The target was a bacterial VOC domain-containing protein.

Target sequence: MSDLGLTHIALEVTDIDKSIEFYQKYARMKIVHRRVDEKTQVDVAWISDLTRPFVIVLLKMPKIKGKLLPQSHLGVALESREMVDLYCQEASAEGLLIDGPNDWGFPVGYWAYLQDPDGHTLEISFGQMIKFTVEQSI

Starting nanobody, numbered sequentially along the chain: EVQLVESGGGVVQPGGSLRLSCVASRIDISDNLMAWYRQTPGNQRDWLATIYTGGSTRYADSVKGRFTVSRDNAKNTVYLQMNSLRPEDTALYYCRDIYNNYWGQGTLVTVSS

Modelled complex:
């Protein structure tokens, strides 16, 4: 079994355990691999939601050089508008809500932007119907 | 499928304490994120506390210092210790398995004179 296609994105982070907690909560990701890299001595985690063979690679750095600002972001889908509202409430209570919830309707959906501990943007959404759109292109 | 059963709710006076329990089945809570929420009629569920796989915890400001989330992995049970209860804490309390997004049926807490 070999990998094919898009398999990862790498993010520089300053506190890898805080980053793991953020993505565990807001993106339902699990640690699937953890190491200190033998060549670079960098602390590394791979996290995935296990829905497909795709990981976020978290690389611990003393200072990060670039961020996913809101026009560059990762997106995750949630089960409902109510779940988007719930996560907006939770994120706001933690000071992590950048923008939303916003109702732009299909194909953009009901969405919000969250800020991870290093300022990388995560979009949470409902109603974008990505799977449907991709399947129509087959 | 995952089943979560909350218990320990009841009626208490202001300033009192309760401990809620959430017993899980068909998941291993040591590998999961577990959280507590509460809900009053006609309102969205409010997040209260999360306990992470490594044992770290986070709390909403409204309960920080009064509520403590903990777990007993051997009993597959998550707890919410609630101290210094106020009438505003009256609600239906839910536990949630974050990875699978399962909710319990809830346990009612009433804080009244």
């Amino acid at each position: 079994m070999s990998d094919l296609g898009l398999t990862h994105i790498a993010l520089e982070v300053t506190d890898i355990d805080k980053s793991i907690e953020f993505y565990q909560k807001y993106a339902r990701m699990k640690i699937v691999h953890r190491r200190v890299d033998e060549k670079t001595q960098v602390d590394v985690a791979w996290i995935s939601d296990l829905t497909r063979p795709f990981v976020i690679v978290l690389l611990k750095m003393p200072k990060i050089k670039g961020k996913l600002l809101p026009q560059s972001h990762l997106g995750v889908a949630l089960e409902s508008r109510e779940m988007v509202d719930l996560y907006c409430q939770e994120a706001s209570a933690e000071g992590l809500l950048i923008d939303g919830p916003n109702d732009w309707g299909f194909p953009v959906g009901y969405w919000a932007y969250l800020q991870d501990p290093d300022g990388h943007t995560l979009e949470i959404s409902f109603g974008q119907m990505i799977k449907f759109t991709v399947e129509q292109s087959i | 499928e995952v089943q979560l059963v909350e218990s320990g709710g009841g009626v208490v006076q202001p300033g009192g304490s309760l401990r809620l329990s959430c017993v899980a089945s068909r998941i291993d809570i040591s590998d999961n994120l577990m959280a507590w929420y509460r809900q009053t009629p006609g309102n969205q569920r409010d997040w209260l506390a999360t306990i992470y796989t490594g044992g770290s915890t986070r709390y909403a400001d409204s309960v920080k210092g009064r509520f403590t989330v903990s777990r007993d992995n051997a009993k597959n049970t998550v707890y919410l210790q609630m101290n210094s209860l106020r009438p505003e804490d009256t609600a239906l309390y839910y536990c949630r398995d974050i990875y699978n997004n399962y909710w319990g049926q809830g346990t009612l807490v009433t804080v009244s004179s």

All structures and binding effects described here came from computer models and their evaluation, not from measurement.

The first trial made the mutation Y99F in the nanobody's CDR3. Y99 had packed against the target's Q24, R28, M29 and K30, with hydrogen bonds to Q24 and the M29 backbone. The mutation was predicted to strengthen binding, and this variant became the parent sequence. F99 lost both hydrogen bonds but kept the packing, suggesting that the ring mattered more than a hydroxyl, which is costly to remove from water.

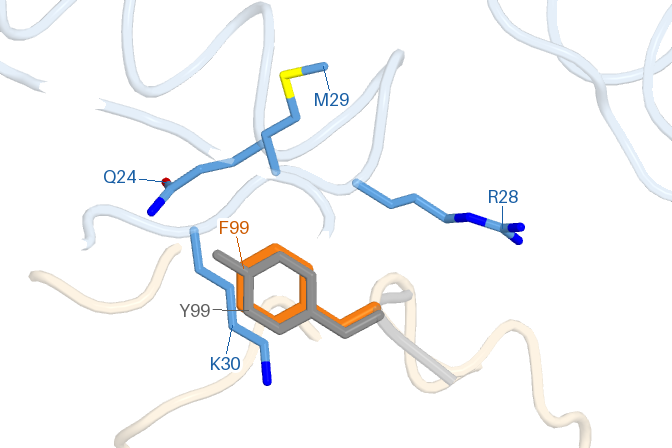
Y99F beside target Q24, R28, M29 and K30, with the old side chain gray, the new one orange and target residues blue. The close-ups each come from a single predicted structure, whose polar contacts are dashed; the text follows the consensus of the predictions, so the two can differ.

Trial 2 tested N101T in CDR3, where the asparagine had hydrogen-bonded to target E79 and lain against R28, E79 and M83. Affinity was expected to fall sharply, so the parent sequence stayed. The variant had no reliable modelled placement. In this sequence context, the shorter threonine may have been unable to replace the amide's contacts.

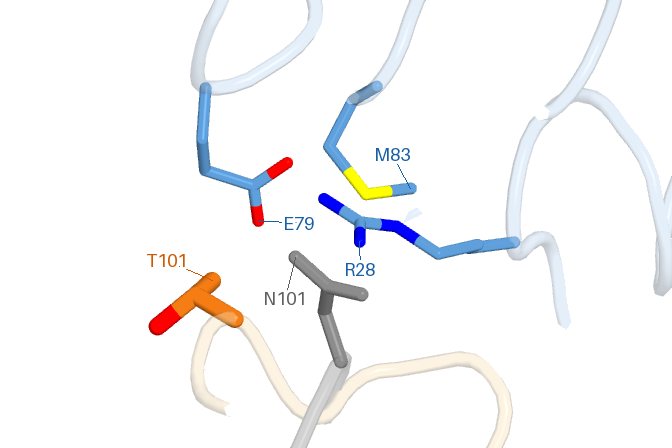
N101T overlaid on the parent pose, with target R28, E79 and M83.

Trial 3 combined Y52N in CDR2 with I98P and N101H in CDR3. Y52 had touched target E21, I98 had touched target K25, and N101 had met target R28, E79 and M83. The set was predicted to weaken binding greatly and was dropped. No convincing complex emerged. Losing an aromatic ring, constraining the loop with proline and enlarging residue 101 were all possible causes.

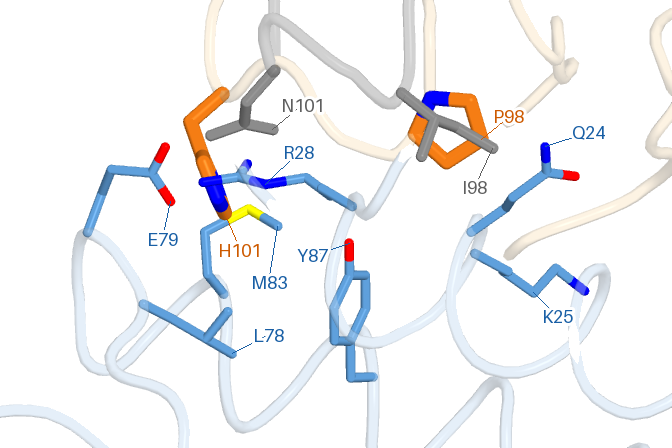
I98P and N101H overlaid on the parent pose, near target K25, R28, E79 and M83.

In trial 4, Y52L alone replaced the tyrosine resting on target E21. A large reduction in affinity was expected, and Y52 was retained. The model could not place the variant with confidence. Leucine is hydrophobic but lacks both a flat ring and a hydroxyl, either of which may have suited this charged helix surface.

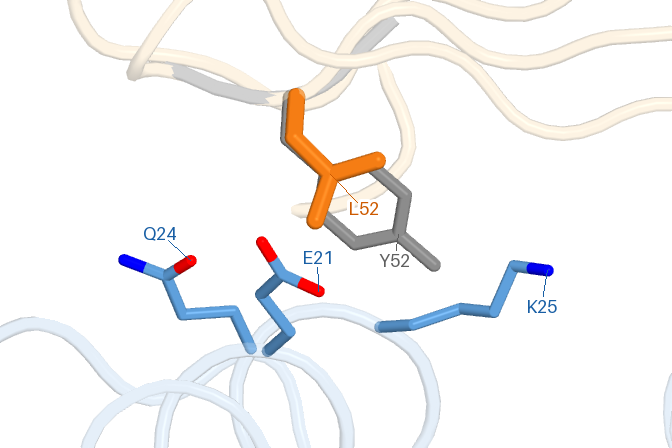
Y52L overlaid on the parent pose, with target E21, Q24 and K25.

Trial 5 introduced S56T at a CDR2 serine that hydrogen-bonded to target E21. Binding was predicted to weaken, leaving the parent sequence unchanged. T56 preserved the bond and added packing against E21, so the contacts did not explain the loss.

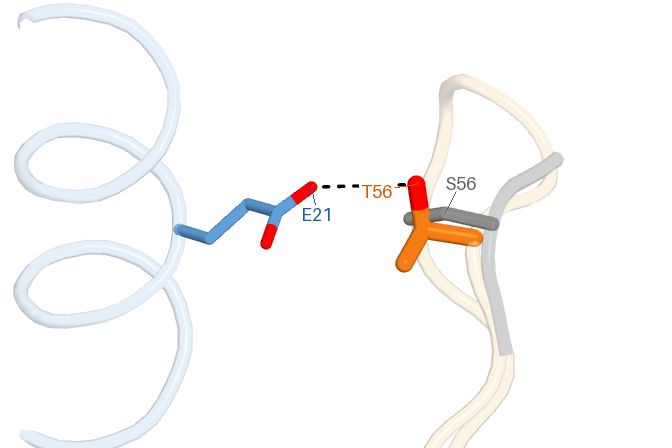
S56T beside target E21.

Trial 6 brought together Y52Q, S56T and R58A in CDR2. All three original residues had contacted target E21, and R58 had formed salt bridges with both E21 and target E94. The combination was expected to reduce affinity severely and was discarded. Its binding geometry was unresolved. Removing a positive charge between two glutamates was a plausible cause, but the other mutations, both at sensitive positions, could also have contributed.

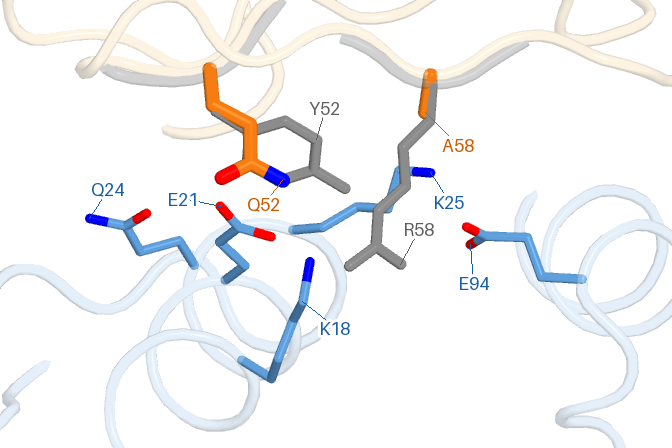
Y52Q and R58A overlaid on the parent pose, near target E21, K25 and E94.

Trial 7 made R96T in CDR3. The arginine had packed against and hydrogen-bonded to target Y87, while sitting near the like charge of target R28. The prediction was for much weaker binding, and R96 stayed. No dependable pose was found. The reach and hydrogen bonding of arginine may have outweighed any repulsion from R28.

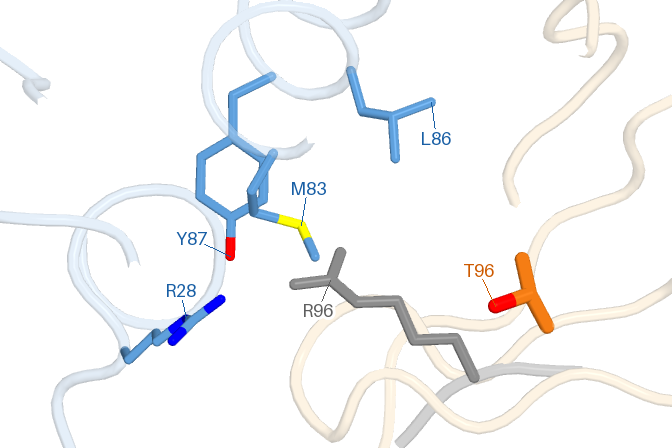
R96T with target R28, M83, L86 and Y87.

Trial 8 turned to CDR1 with L33T, replacing a leucine that lay against target Q24 and K25. This mutation was expected to reduce affinity greatly and was not kept. The complex could not be modelled reliably. A smaller, more polar side chain probably gave poorer cover to the aliphatic portions of those target residues.

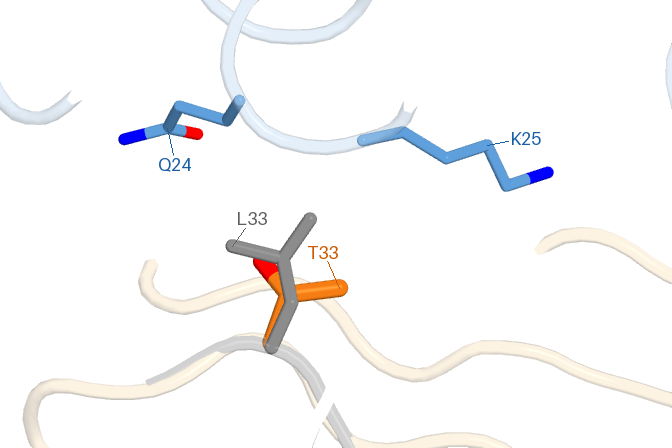
L33T overlaid on the parent pose, with target Q24 and K25.

In trial 9, T53R changed a CDR2 threonine that only grazed target Q24. Binding was predicted to weaken substantially, so the threonine remained. The variant's placement was uncertain, and so slight an original contact explained little. Arginine might have crowded the loop or been repelled by nearby positive charge on the target.

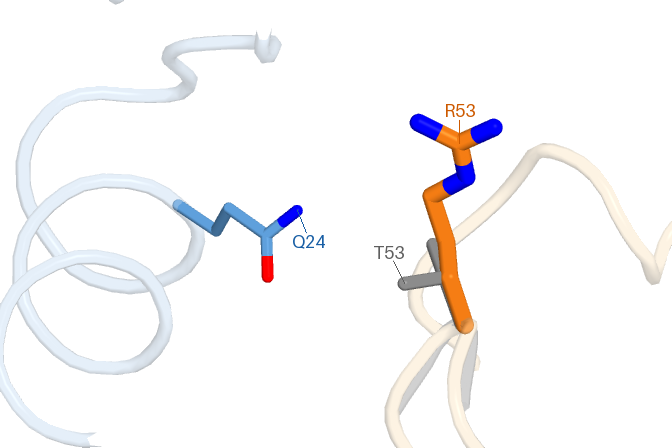
T53R beside target Q24.

Trial 10 paired T50W and T53N in CDR2 with I98Y in CDR3. T50 had brushed target K25 and E90, T53 had brushed target Q24, and I98 had packed on target K25. Together they were expected to reduce affinity steeply, and none was carried forward. No credible arrangement was obtained. Two large aromatic side chains may have overfilled the interface, although no mutation was isolated.

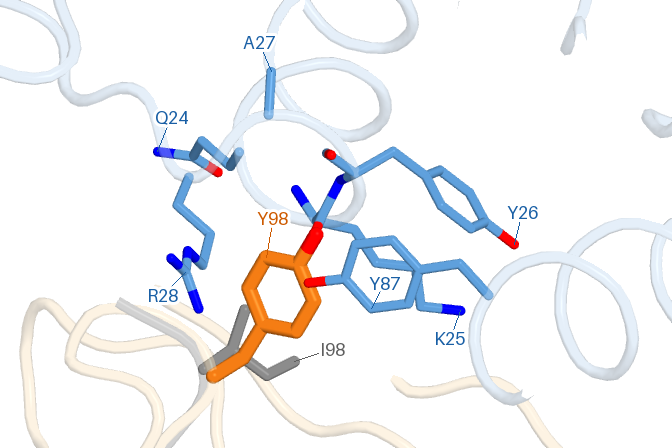
I98Y overlaid on the parent pose, near target Q24, K25, R28 and Y87.

Trial 11 tested R96F, replacing the arginine that bonded to target Y87 near target R28. It was predicted to weaken binding and was set aside. F96 packed on target M83 instead of Y87. Nanobody R45 gained a backbone hydrogen bond to target Q89, but nanobody W47 and N101 lost packing on target E94 and M83, respectively. As with threonine, removing the like charge apparently did not compensate for losing arginine's interactions.

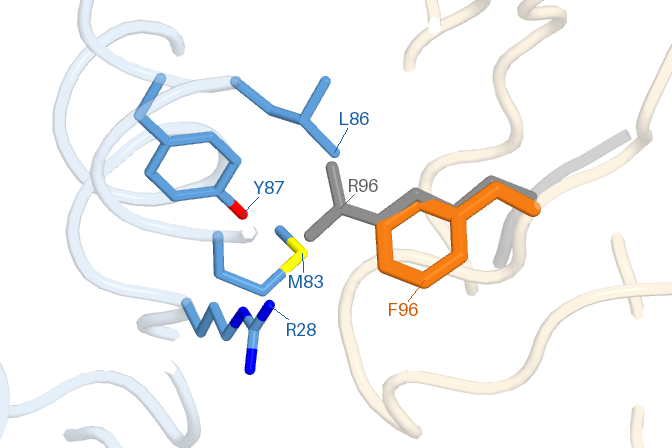
R96F with target R28, M83, L86 and Y87.

Trial 12 made I98L at the isoleucine touching target K25. Affinity was expected to decrease, and the parent sequence stood. L98 still packed on K25, while at target E90 the nanobody gained a salt bridge from R96 and lost a hydrogen bond from W47. Moving the side chain's branch point away from the backbone may have shifted the loop unfavorably.

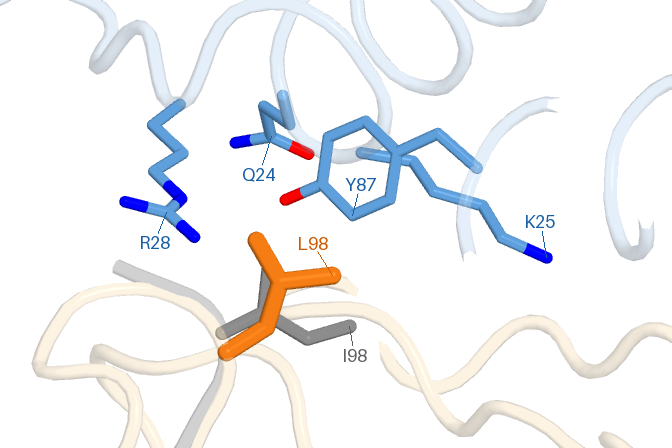
I98L with target Q24, K25, R28 and Y87.

In trial 13, N101L replaced the asparagine that met target R28, E79 and M83. Much weaker binding was predicted, and the mutation was rejected. The model settled on no clear pose. Leucine resembles asparagine in size but cannot hydrogen-bond through its side chain, probably a poor match for the charged E79.

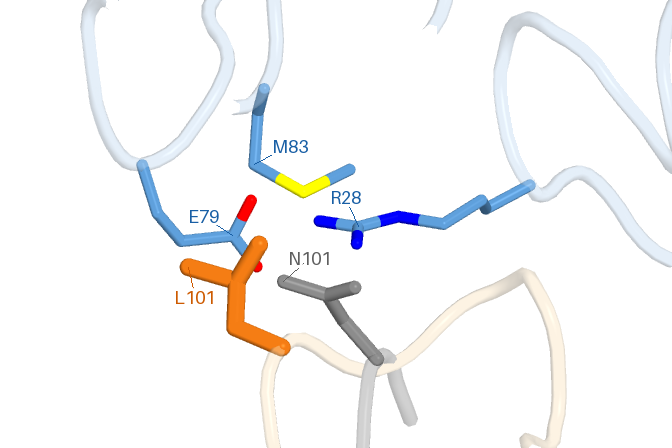
N101L overlaid on the parent pose, with target R28, E79 and M83.

Trial 14 combined T53G, F99Y and N101G. T53 had lightly touched target Q24, F99 had covered target Q24 and R28 through K30, and N101 had bonded to target E79. The trio was expected to reduce affinity heavily and was not adopted. Its pose could not be established. Reverting to Y99 presumably gave up the earlier gain, while two glycines removed side chains and may have loosened the loops.

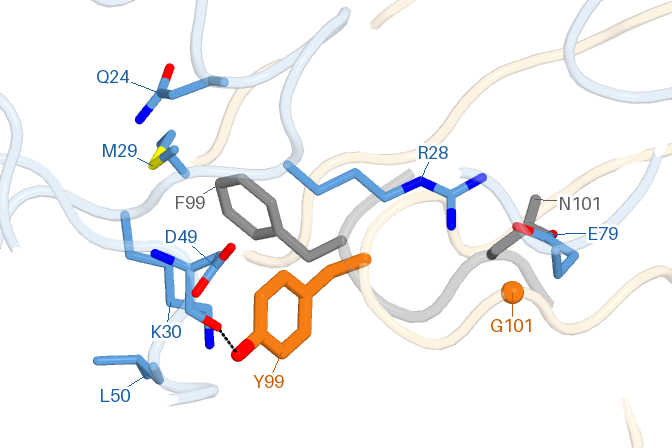
F99Y and N101G near target Q24, R28, M29, K30 and E79.

Trial 15 introduced L33I, G54S and I98T, one in each CDR. L33 had packed on target Q24 and K25, G54 had no stable target contact, and I98 had rested on target K25. The combination was expected to enhance affinity and became the parent sequence. I33 kept the leucine's contacts, S54 hydrogen-bonded to target E21, and T98 formed a backbone hydrogen bond with target R28. Nanobody N32, R45 and T50 gained hydrogen bonds to target K30, Q89 and K25, respectively, while F99 lost its packing on target Q24. The added polar contacts may have helped, but no single mutation could be credited.

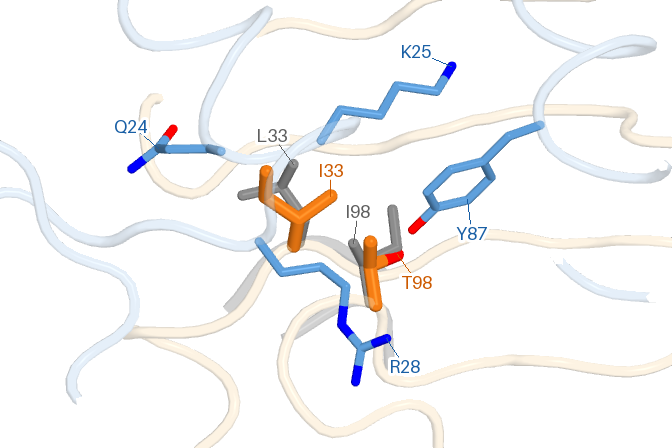
I98T and L33I with target Q24, K25, R28 and Y87.

Trial 16 tested N101T in this new background, where N101 hydrogen-bonded to target E79 and packed on E79 and M83. Here the mutation was predicted to strengthen binding, and it was kept. T101 retained only the packing on E79. Nanobody R45 gained a salt bridge with target E82, W47 packed on target Q89, and T50 bonded to target E90. Hydrogen bonds from nanobody N32, Y37 and R45 to target K30, E90 and Q89 were lost. The contrast with trial 2 suggested that the three intervening mutations had let the interface resettle around threonine.

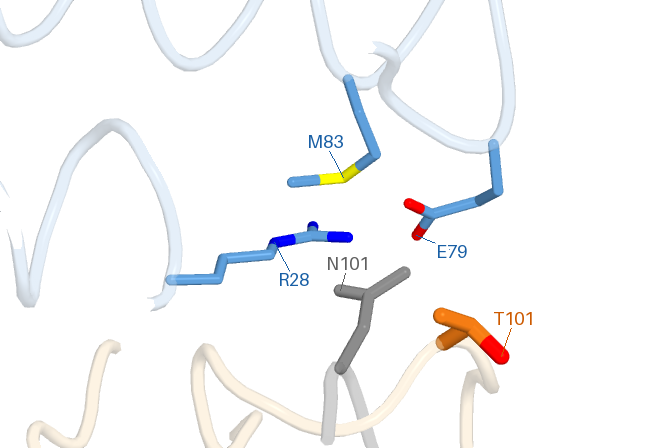
N101T with target R28, E79 and M83.

This last variant was the best overall. It carried L33I, G54S, I98T, Y99F and N101T, had a confidently modelled interface, and was predicted to bind far more strongly than the starting nanobody.

Final sequence: EVQLVESGGGVVQPGGSLRLSCVASRIDISDNIMAWYRQTPGNQRDWLATIYTSGSTRYADSVKGRFTVSRDNAKNTVYLQMNSLRPEDTALYYCRDTFNTYWGQGTLVTVSS

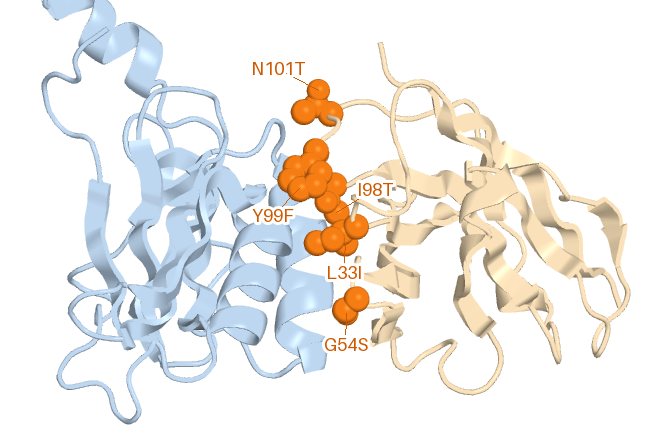
The final complex, with the target pale blue, the nanobody pale orange and side chains that differ from the start as orange spheres.

For this target, the predictions favored a nanobody with phenylalanine at 99 against target R28 and K30, a branched hydrophobic residue at 33 against target Q24 and K25, and tyrosine at 52 against target E21 and K25. They also favored arginine at 96, which ended in a salt bridge with target E79. Small hydroxyl side chains at 54 and 98 were favored as part of a group with I33, and threonine at 101 only once that group was present.

The rest of the modelled interface drew on nanobody R58 and R45, paired with target E94 and E82, and on framework Y37, W47 and W103, which packed along the target helix bearing L86, Q89 and E90. None of these was tested alone.

The predictions argued against leucine at nanobody positions 52, 98 and 101, threonine at 33 and 56, arginine at 53, and giving up R96 merely to avoid a neighboring positive charge. They also favored retesting a mutation after the rest of the interface had changed.